Mutations in a minibinder against an HDOD domain-containing protein

A helical phenylalanine, flanked by acidic and basic side chains, marked the binding site on the target, an HDOD domain-containing protein from a Calditrichota bacterium. The binder was a 63-residue miniprotein. All structures were modelled, and the effects on binding were estimated from them without experimental testing.

Target sequence: MNERFNEIAAKIDRFPSPNPVELKVIHLCADPQTMVSTLVKTISADQSLTAKILRIANSNYFNYPRVVHSIDSAVVVLGLDLLKDAALSISMHHYYKQFKSLEHFDFQYLWHHSILTALVSRALAEQTDPAQRELYYVAGFLHDIGKWVESVTIPDNYHFLVEKSARERVRLFQNERKFLKFHHGEVGSYLIQKWNLPENLVIMLRYHHDLEAFSGDETQWQQIRLVYLGNLMAHYIQGNLKGLKALQQFDPNLRKYFTYTADELEKTAGHLRKVIQSHQVIFNIHQI

Starting binder sequence: MSEEERLLKLEYDFLLKEVGKAMRAGDDSADGREYKKDLKKTERELREIADANGEPYEPKKPQ

Folding the sequences together gives this model.
């Protein structure tokens, strides 16, 4: 950790933790061995979280013929995946709202991209690391939290780097490295390490822009590599990249880690778009 | 003011702060020297824009 990182780390050290229920929800969502009963008990202990989950379960998205009155019944309507995803979204949204609104930070973009990357990363993991699929959802959801931390702790620097990166048509982490001597992956991983989240999740955040710098075991490297792909596919699906050449120009390192034909890319993107479409409620869940 | 000039002023303000920190800490590291070099370059570029626009140039001191 360099001297410049120590300054931002000191500011992060003063952040409140998520409240006990929020923190437990985050831990339970990341743990592939989470029992349904433990999640239900945790949600049911918080009236605000329960009320929001029940409102979702009773919404027109599900066409359930009876009013849902309990989290136990909500699991039947929503399924375990959407219950977890909703609880995580509500908990993290509540955590973010404790902080002052920031003039130069596009929270709506962060929110949408976080959920998109979470869904995409889990969908990719179902094919290659299905036992850990939920870990990739949480990793994708949290992967850019360091951008928000920078906007809170070093807002003028964050604003400068975003504007410069947009004008130069380079990715933010490149100018973060150049000017700050660290990037938002390091910042985000430092924050979630203070929450005592699993080390492999901390590593996935830390290294998702730094795959070549990771020197740990092959299993961890493959996890980082998959979140890296999840983020790139989220950018591809979000909109402005058309075709394999555009994606390769967006991130020239893609070829080092993945071999796609143009047909394979579009087949994968088509599948991911269907997954996203069937989960549209999650993007707006905090507004219901 | 042009978008290029606005961005250059943001960079200048960043570099002023980083050089000021380095001076207060006695930091002669490679990073501290790089910031000082970049500050002088950015200052020159802002002076050139001011001269081209017929405007006075007023440099700031690192804090």
């Amino acid at each position: 950790m360099n001297e410049r990182f120590n300054e931002i780390a000191a500011k992060i050290d003063r952040f409140p933790s998520p409240n006990p229920v929020e923190l437990k929800v985050i831990h339970l969502c990341a743990d592939p061995q989470t029992m349904v009963s433990t999640l239900v008990k945790t949600i049911s202990a918080d009236q605000s979280l329960t009320a929001k989950i029940l409102r979702i379960a009773n919404s027109n998205y599900f066409n359930y013929p009876r009013v849902v009155h309990s989290i136990d019944s909500a699991v039947v309507v929503l399924g375990l995946d959407l219950l977890k995803d909703a609880a995580l979204s509500i908990s993290m949204h509540h955590y973010y709202k404790q902080f002052k609104s920031l003039e130069h930070f596009d929270f709506q973009y962060l929110w949408h991209h976080s959920i998109l990357t979470a869904l995409v990363s889990r969908a990719l993991a179902e094919q290659t690391d299905p036992a850990q699929r939920e870990l990739y959802y949480v990793a994708g959801f949290l992967h850019d939290i360091g951008k928000w931390v920078e906007s809170v702790t070093i807002p003028d620097n964050y604003h400068f780097l975003v504007e410069k990166s947009a004008r130069e048509r380079v990715r933010l982490f490149q100018n973060e490295r150049k000017f700050l001597k660290f990037h938002h992956g390091e910042v985000g991983s430092y924050l979630i390490q203070k929450w005592n989240l699993p080390e492999n999740l901390v590593i996935m955040l830390r290294y998702h822009h730094d795959l070549e710098a990771f020197s740990g075991d092959e299993t961890q490297w493959q996890q980082i590599r998959l979140v890296y792909l999840g983020n790139l596919m989220a950018h591809y699906i979000q909109g402005n990249l058309k075709g394999l050449k555009a994606l390769q120009q967006f991130d020239p390192n893609l070829r080092k880690y993945f071999t796609y034909t143009a047909d394979e890319l579009e087949k994968t993107a088509g599948h991911l778009r269907k997954v996203i479409q069937s989960h549209q409620v999650i993007f707006n869940i905090h507004q219901i | 003011m042009s978008e290029e000039e606005r961005l250059l002023k943001l960079e200048y303000d960043f570099l002023l702060k980083e050089v000021g920190k380095a001076m207060r800490a006695g930091d002669d590291s490679a990073d501290g020297r790089e910031y000082k070099k970049d500050l002088k370059k950015t200052e020159r570029e802002l002076r050139e824009i001011a001269d081209a626009n017929g405007e006075p140039y007023e440099p700031k001191k690192p804090q």

Initially, binder Leu10, Glu11 and Phe14 in helix 1 lay against that phenylalanine, target Phe160, while helix 2 met target Arg4, Phe179 and Lys181. Each mutant was made from and compared with the reference, the best design up to that point.

Mutant 1. Leu10 to Lys with Asp38 to Glu outperformed the starting design in silico. Binder Leu10 had rested on target Phe160, whereas Lys10 found no lasting partner. Binder Asp38 had made no stable contact, but the longer Glu38 reached target Phe160 and Phe179 and formed a salt bridge with Lys164. The binder also shifted, bringing its Glu11 to target Arg167 and its Leu15 to Phe160. The added reach at position 38 plausibly helped, although neither mutation was tested alone. This mutant became the reference.

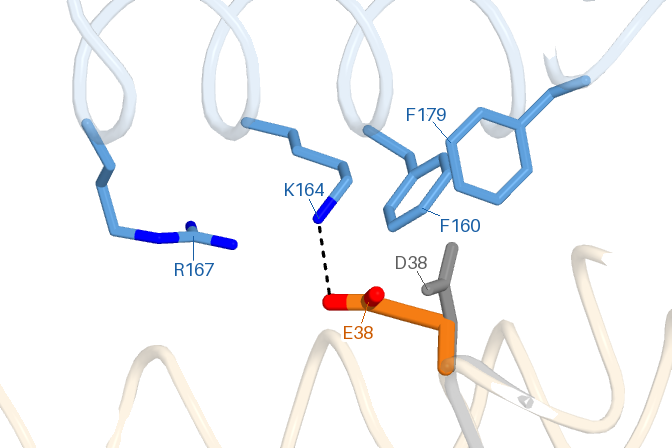
Binder Asp38 to Glu, with the old side chain in gray, the new one in orange, and target Phe160, Lys164, Arg167 and Phe179 in blue. Here and below, any dashes link polar atoms that lie close in one sampled model; the text follows the consensus of the predictions, so the two can differ.

Mutant 2. Phe14 to Tyr with Asp31 to Ser gave a far better predicted binder. Binder Tyr14 kept the ring's contacts with target Asp156, Asn157 and Phe160 and added a hydrogen bond to Asn157. Binder Asp31 had only grazed the target, whereas the small Ser31 hydrogen-bonded to the backbone of target Phe179. Binder Lys10 also paired with target Glu163. Either new hydrogen bond may have contributed, and both mutations were carried forward.

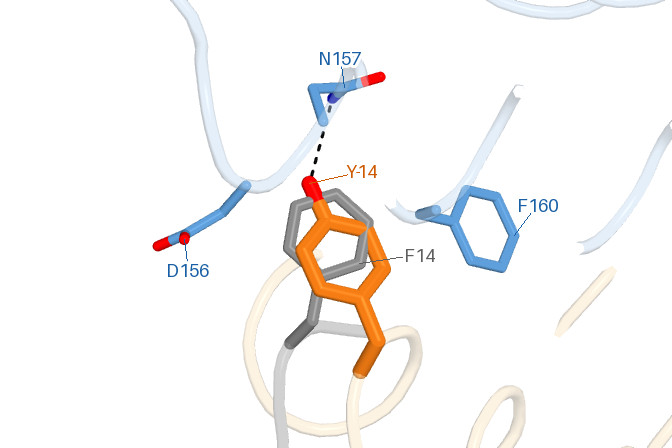
Binder Phe14 to Tyr, beside target Asp156, Asn157 and Phe160.

Mutant 3. Glu11 to Gln was predicted to destabilize the complex severely. Binder Glu11 had lain against target Phe160 and formed salt bridges with Lys164 and Arg167; Gln11 retained only the Phe160 contact. Because glutamine is similar in size but neutral, the negative charge appeared to be what mattered. The reference was unchanged.

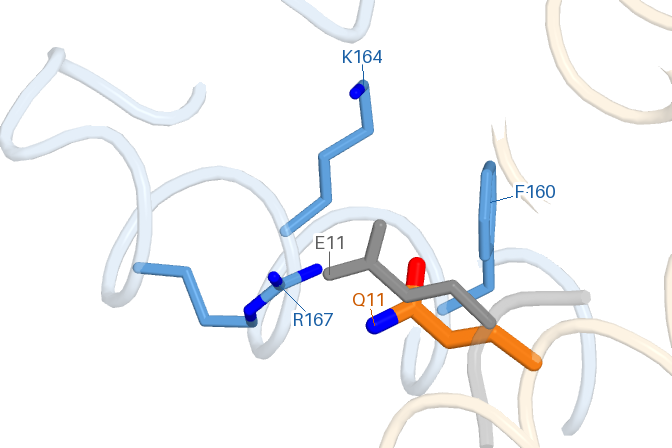
Binder Glu11 to Gln, with target Phe160, Lys164 and Arg167.

Mutant 4. With Ser31 to Leu, the modelled interface deteriorated sharply. Binder Leu31 touched target Phe179 and Leu180, but had no hydroxyl to bond with the Phe179 backbone. Nearby, binder Ala30 and Glu34 lost their hold on target Lys181. Added hydrophobic bulk seemed a poor substitute for a small polar group, and Ser31 was kept.

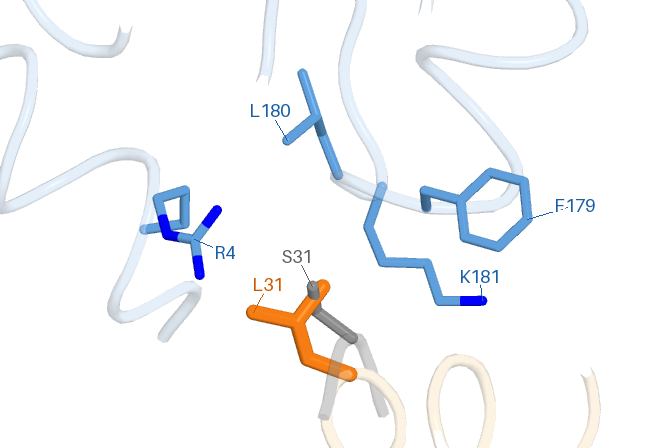
Binder Ser31 to Leu, with target Arg4, Phe179, Leu180 and Lys181.

Mutant 5. Tyr14 to Met with Glu38 to Asp underperformed by a wide margin in silico. No reliable binding mode emerged, so the new contacts were unknown. Methionine removed the ring that had covered target Asp156, Asn157 and Phe160, and aspartate shortened the acid that had reached target Lys164 and Lys178. Either loss could have been responsible, and both mutations were discarded.

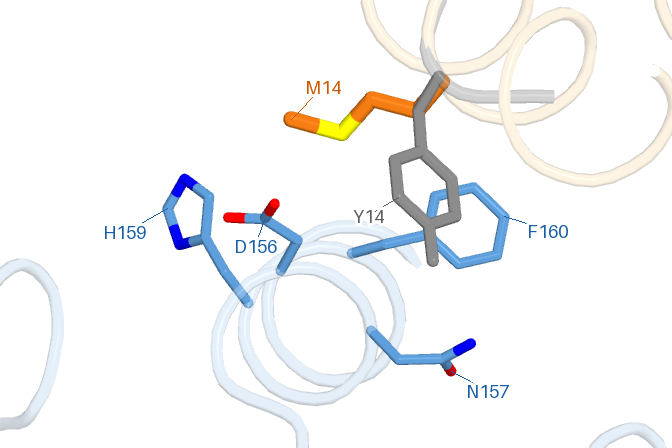
Binder Tyr14 to Met, with target Asp156, Asn157, His159 and Phe160.

Mutant 6. Ala30 to Gln with Tyr35 to Asn was expected to hurt binding greatly. In the reference, binder Ala30 touched target Lys181, while Tyr35 nestled against target Phe160 and Phe179 and hydrogen-bonded to Asn157. Asparagine was probably too small to fill that space, but the mutant's placement was uncertain and Gln30 may have shared the blame. Neither was retained.

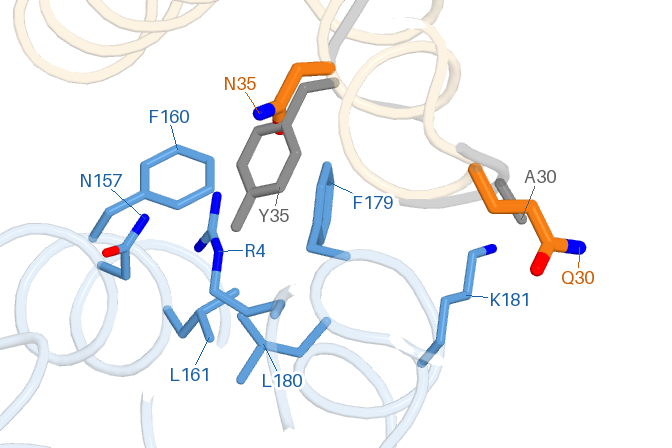
Binder Tyr35 to Asn and Ala30 to Gln, with target residues including Asn157, Phe160, Phe179 and Lys181.

Mutant 7. Leu7 to Val with Glu34 to Tyr produced a much poorer predicted binder. Binder Leu7 had leaned on target Arg167, and Glu34 had run along target Lys178 and Phe179 while pairing with Lys181. Valine offered less reach and tyrosine no charge, though without a dependable model of the complex these explanations remained tentative. The reference stood.

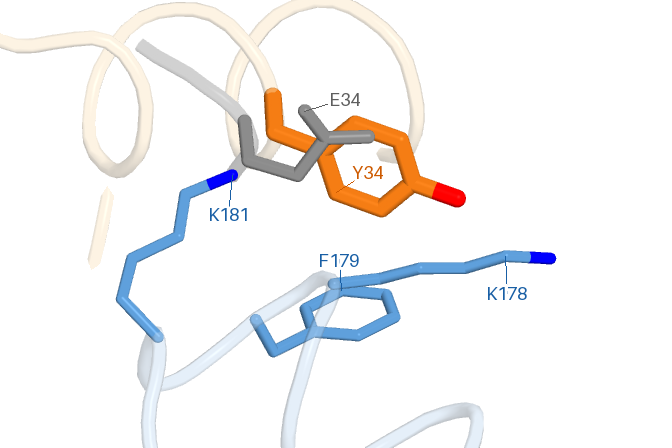
Binder Glu34 to Tyr, with target Lys178, Phe179 and Lys181.

Mutant 8. Glu38 to Lys was predicted to be strongly destabilizing. Binder Glu38 had formed salt bridges with target Lys164 and Lys178, despite lying near the acidic Glu168. The mutant could not be positioned with confidence, but repulsion from those lysines was a likely cause, and any attraction to Glu168 apparently did not compensate. Glu38 stayed.

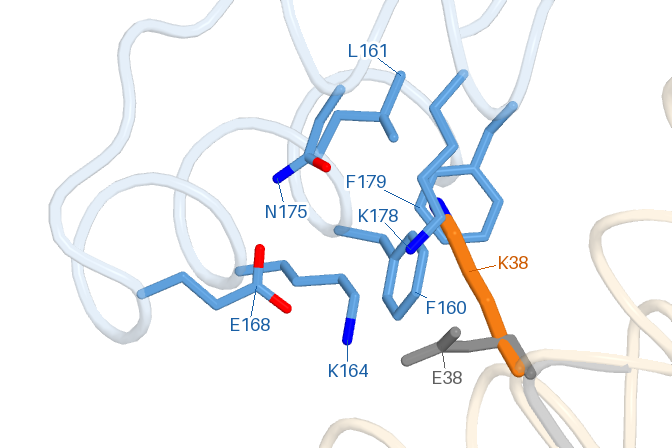
Binder Glu38 to Lys, with target residues including Lys164, Glu168, Lys178 and Phe179.

Mutant 9. Glu4 to Ala with Tyr35 to Glu fell far short of the reference in silico. Alanine could not reproduce the salt bridge from binder Glu4 to target Arg167. Glutamate replaced the ring beside target Phe160 and Phe179 with a charge, which is costly to bury among hydrophobic residues. The binding mode was unresolved and the effects inseparable, so neither explanation was established. Both mutations were dropped.

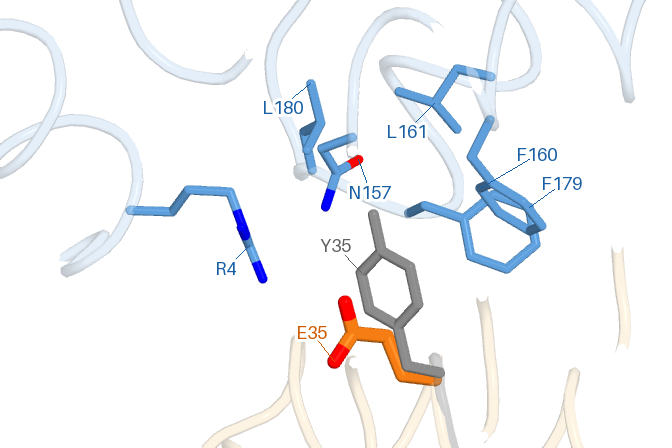
Binder Tyr35 to Glu, with target residues including Asn157, Phe160, Leu161 and Phe179.

Mutant 10. Glu18 to Leu with Ser31 to Asn was expected to hurt binding considerably. Leucine gave up the salt bridge from binder Glu18 to target Arg4. Asparagine, though polar, is larger than serine and may not have fitted against the backbone of target Phe179. No trustworthy arrangement of the complex was available to confirm this, and the reference was retained.

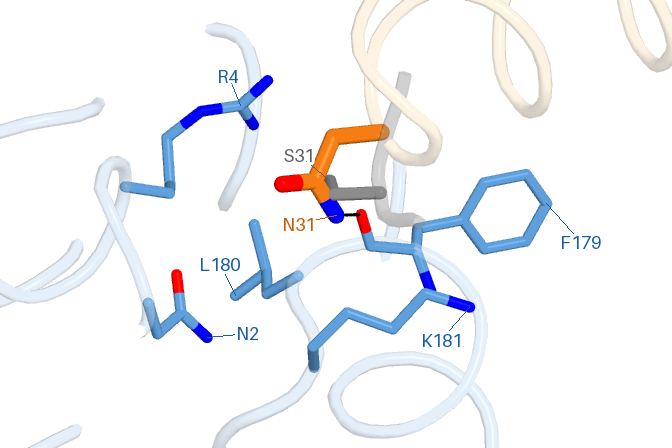
Binder Ser31 to Asn, with target Asn2, Arg4, Phe179, Leu180 and Lys181.

Mutant 11. With Glu18 to Phe, the modelled interface improved. Binder position 18 exchanged its salt bridge with target Arg4 for packing against Asp156, Asn157 and Phe160. Binder Tyr14 now touched target His159 and lost contact with Asn157, including its hydrogen bond. The additional aromatic surface appeared to outweigh the lost polar interactions. Since the Arg4 salt bridge was dispensable here, its loss alone was unlikely to explain mutant 10. This mutant became the reference.

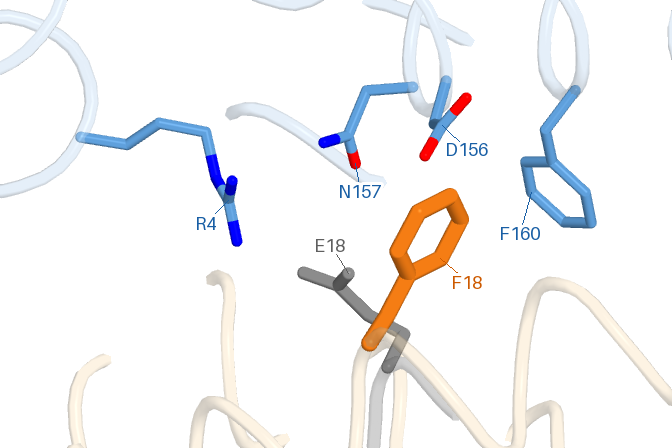
Binder Glu18 to Phe, with target Arg4, Asp156, Asn157 and Phe160.

Mutant 12. Phe18 to Ile with Tyr35 to Trp was a poorer predicted binder. Binder Ile18 touched the same target residues as Phe18. Trp35 kept target Phe160 and Phe179, reached Leu161, and traded the hydrogen bond to Asn157 for one to the Phe179 backbone. Elsewhere, the salt bridge from binder Glu11 to target Lys164 disappeared, although binder Asp27 gained one with Arg4. These mixed changes did not clearly explain the decline, and neither mutation was adopted.

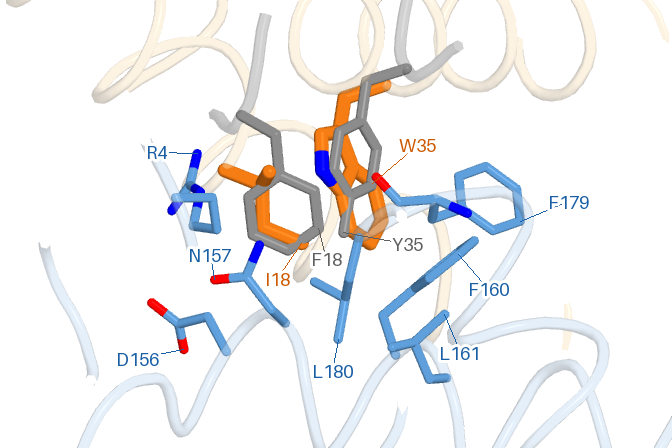
Binder Tyr35 to Trp and Phe18 to Ile, with target residues including Asp156, Asn157, Phe160, Leu161 and Phe179.

Mutant 13. Tyr14 to Leu underperformed in silico. Binder Leu14 still met target Asp156 and Phe160 but no longer reached His159. A broad ring seemed to cover this surface better than an aliphatic side chain, consistent with mutant 5. Tyr14 was kept.

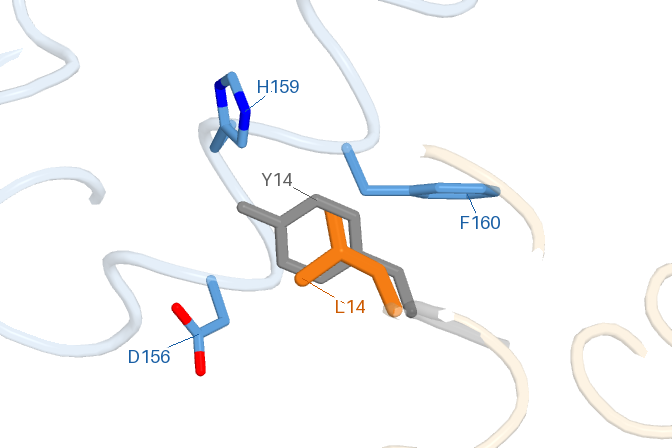
Binder Tyr14 to Leu, with target Asp156, His159 and Phe160.

Mutant 14. Leu15 to Ala with Glu34 to Asp was predicted to destabilize the complex markedly. Both mutations shortened binder side chains: Leu15 had packed against target Phe160, and Glu34 had stretched past target Lys178 and Phe179 to Lys181. Lost reach at either position was a plausible cause, although the binder's location was left in doubt. Both were set aside.

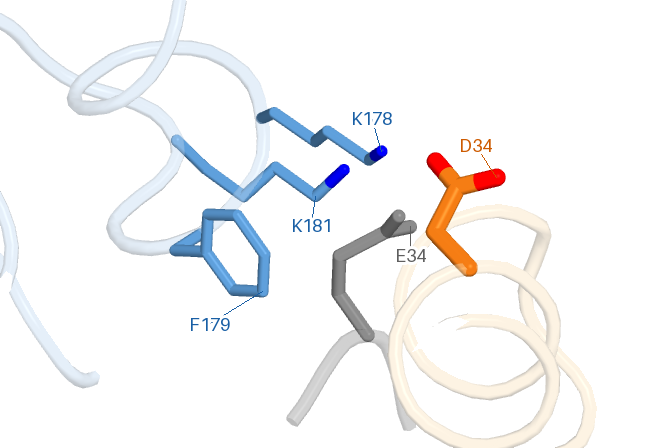
Binder Glu34 to Asp, with target Lys178, Phe179 and Lys181.

The best design overall was mutant 11, a far better predicted binder than the starting design, with a confidently modelled interface. It carried Leu10 to Lys, Phe14 to Tyr, Glu18 to Phe, Asp31 to Ser and Asp38 to Glu.

Final binder sequence: MSEEERLLKKEYDYLLKFVGKAMRAGDDSASGREYKKELKKTERELREIADANGEPYEPKKPQ

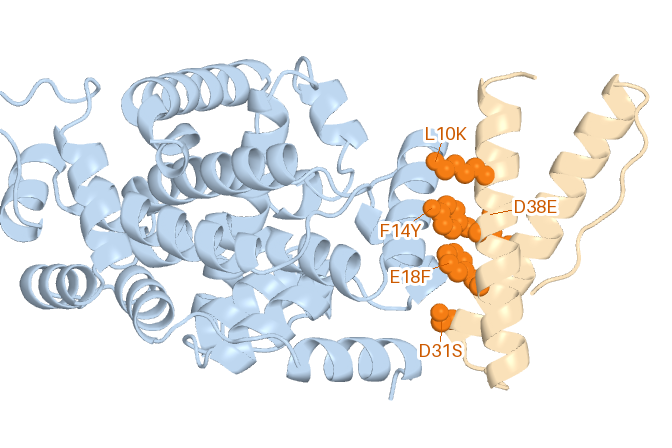
The final complex, with the target in pale blue, the binder in pale orange, and side chains that differ from the start as orange spheres.

The predictions favored a hydrophobic, largely aromatic cover over target Phe160 and Phe179, supplied by binder Tyr14, Leu15, Phe18 and Tyr35. Around it, they favored glutamates facing the target's basic residues: binder Glu11 toward Lys164 and Arg167, Glu38 toward Lys164 and Lys178, and Glu34 toward Lys181. Binder position 31 was best served by a small hydroxyl-bearing side chain bonded to the backbone of target Phe179.

Single mutations gave the clearest guidance on what to avoid: neutralizing binder position 11, reversing the charge at 38, placing a bulky hydrophobe at 31, or replacing the ring at 14 with leucine. The predictions also disfavored shortening Leu15, Glu34 or Glu38 and replacing Tyr35, although that evidence came only from paired mutations.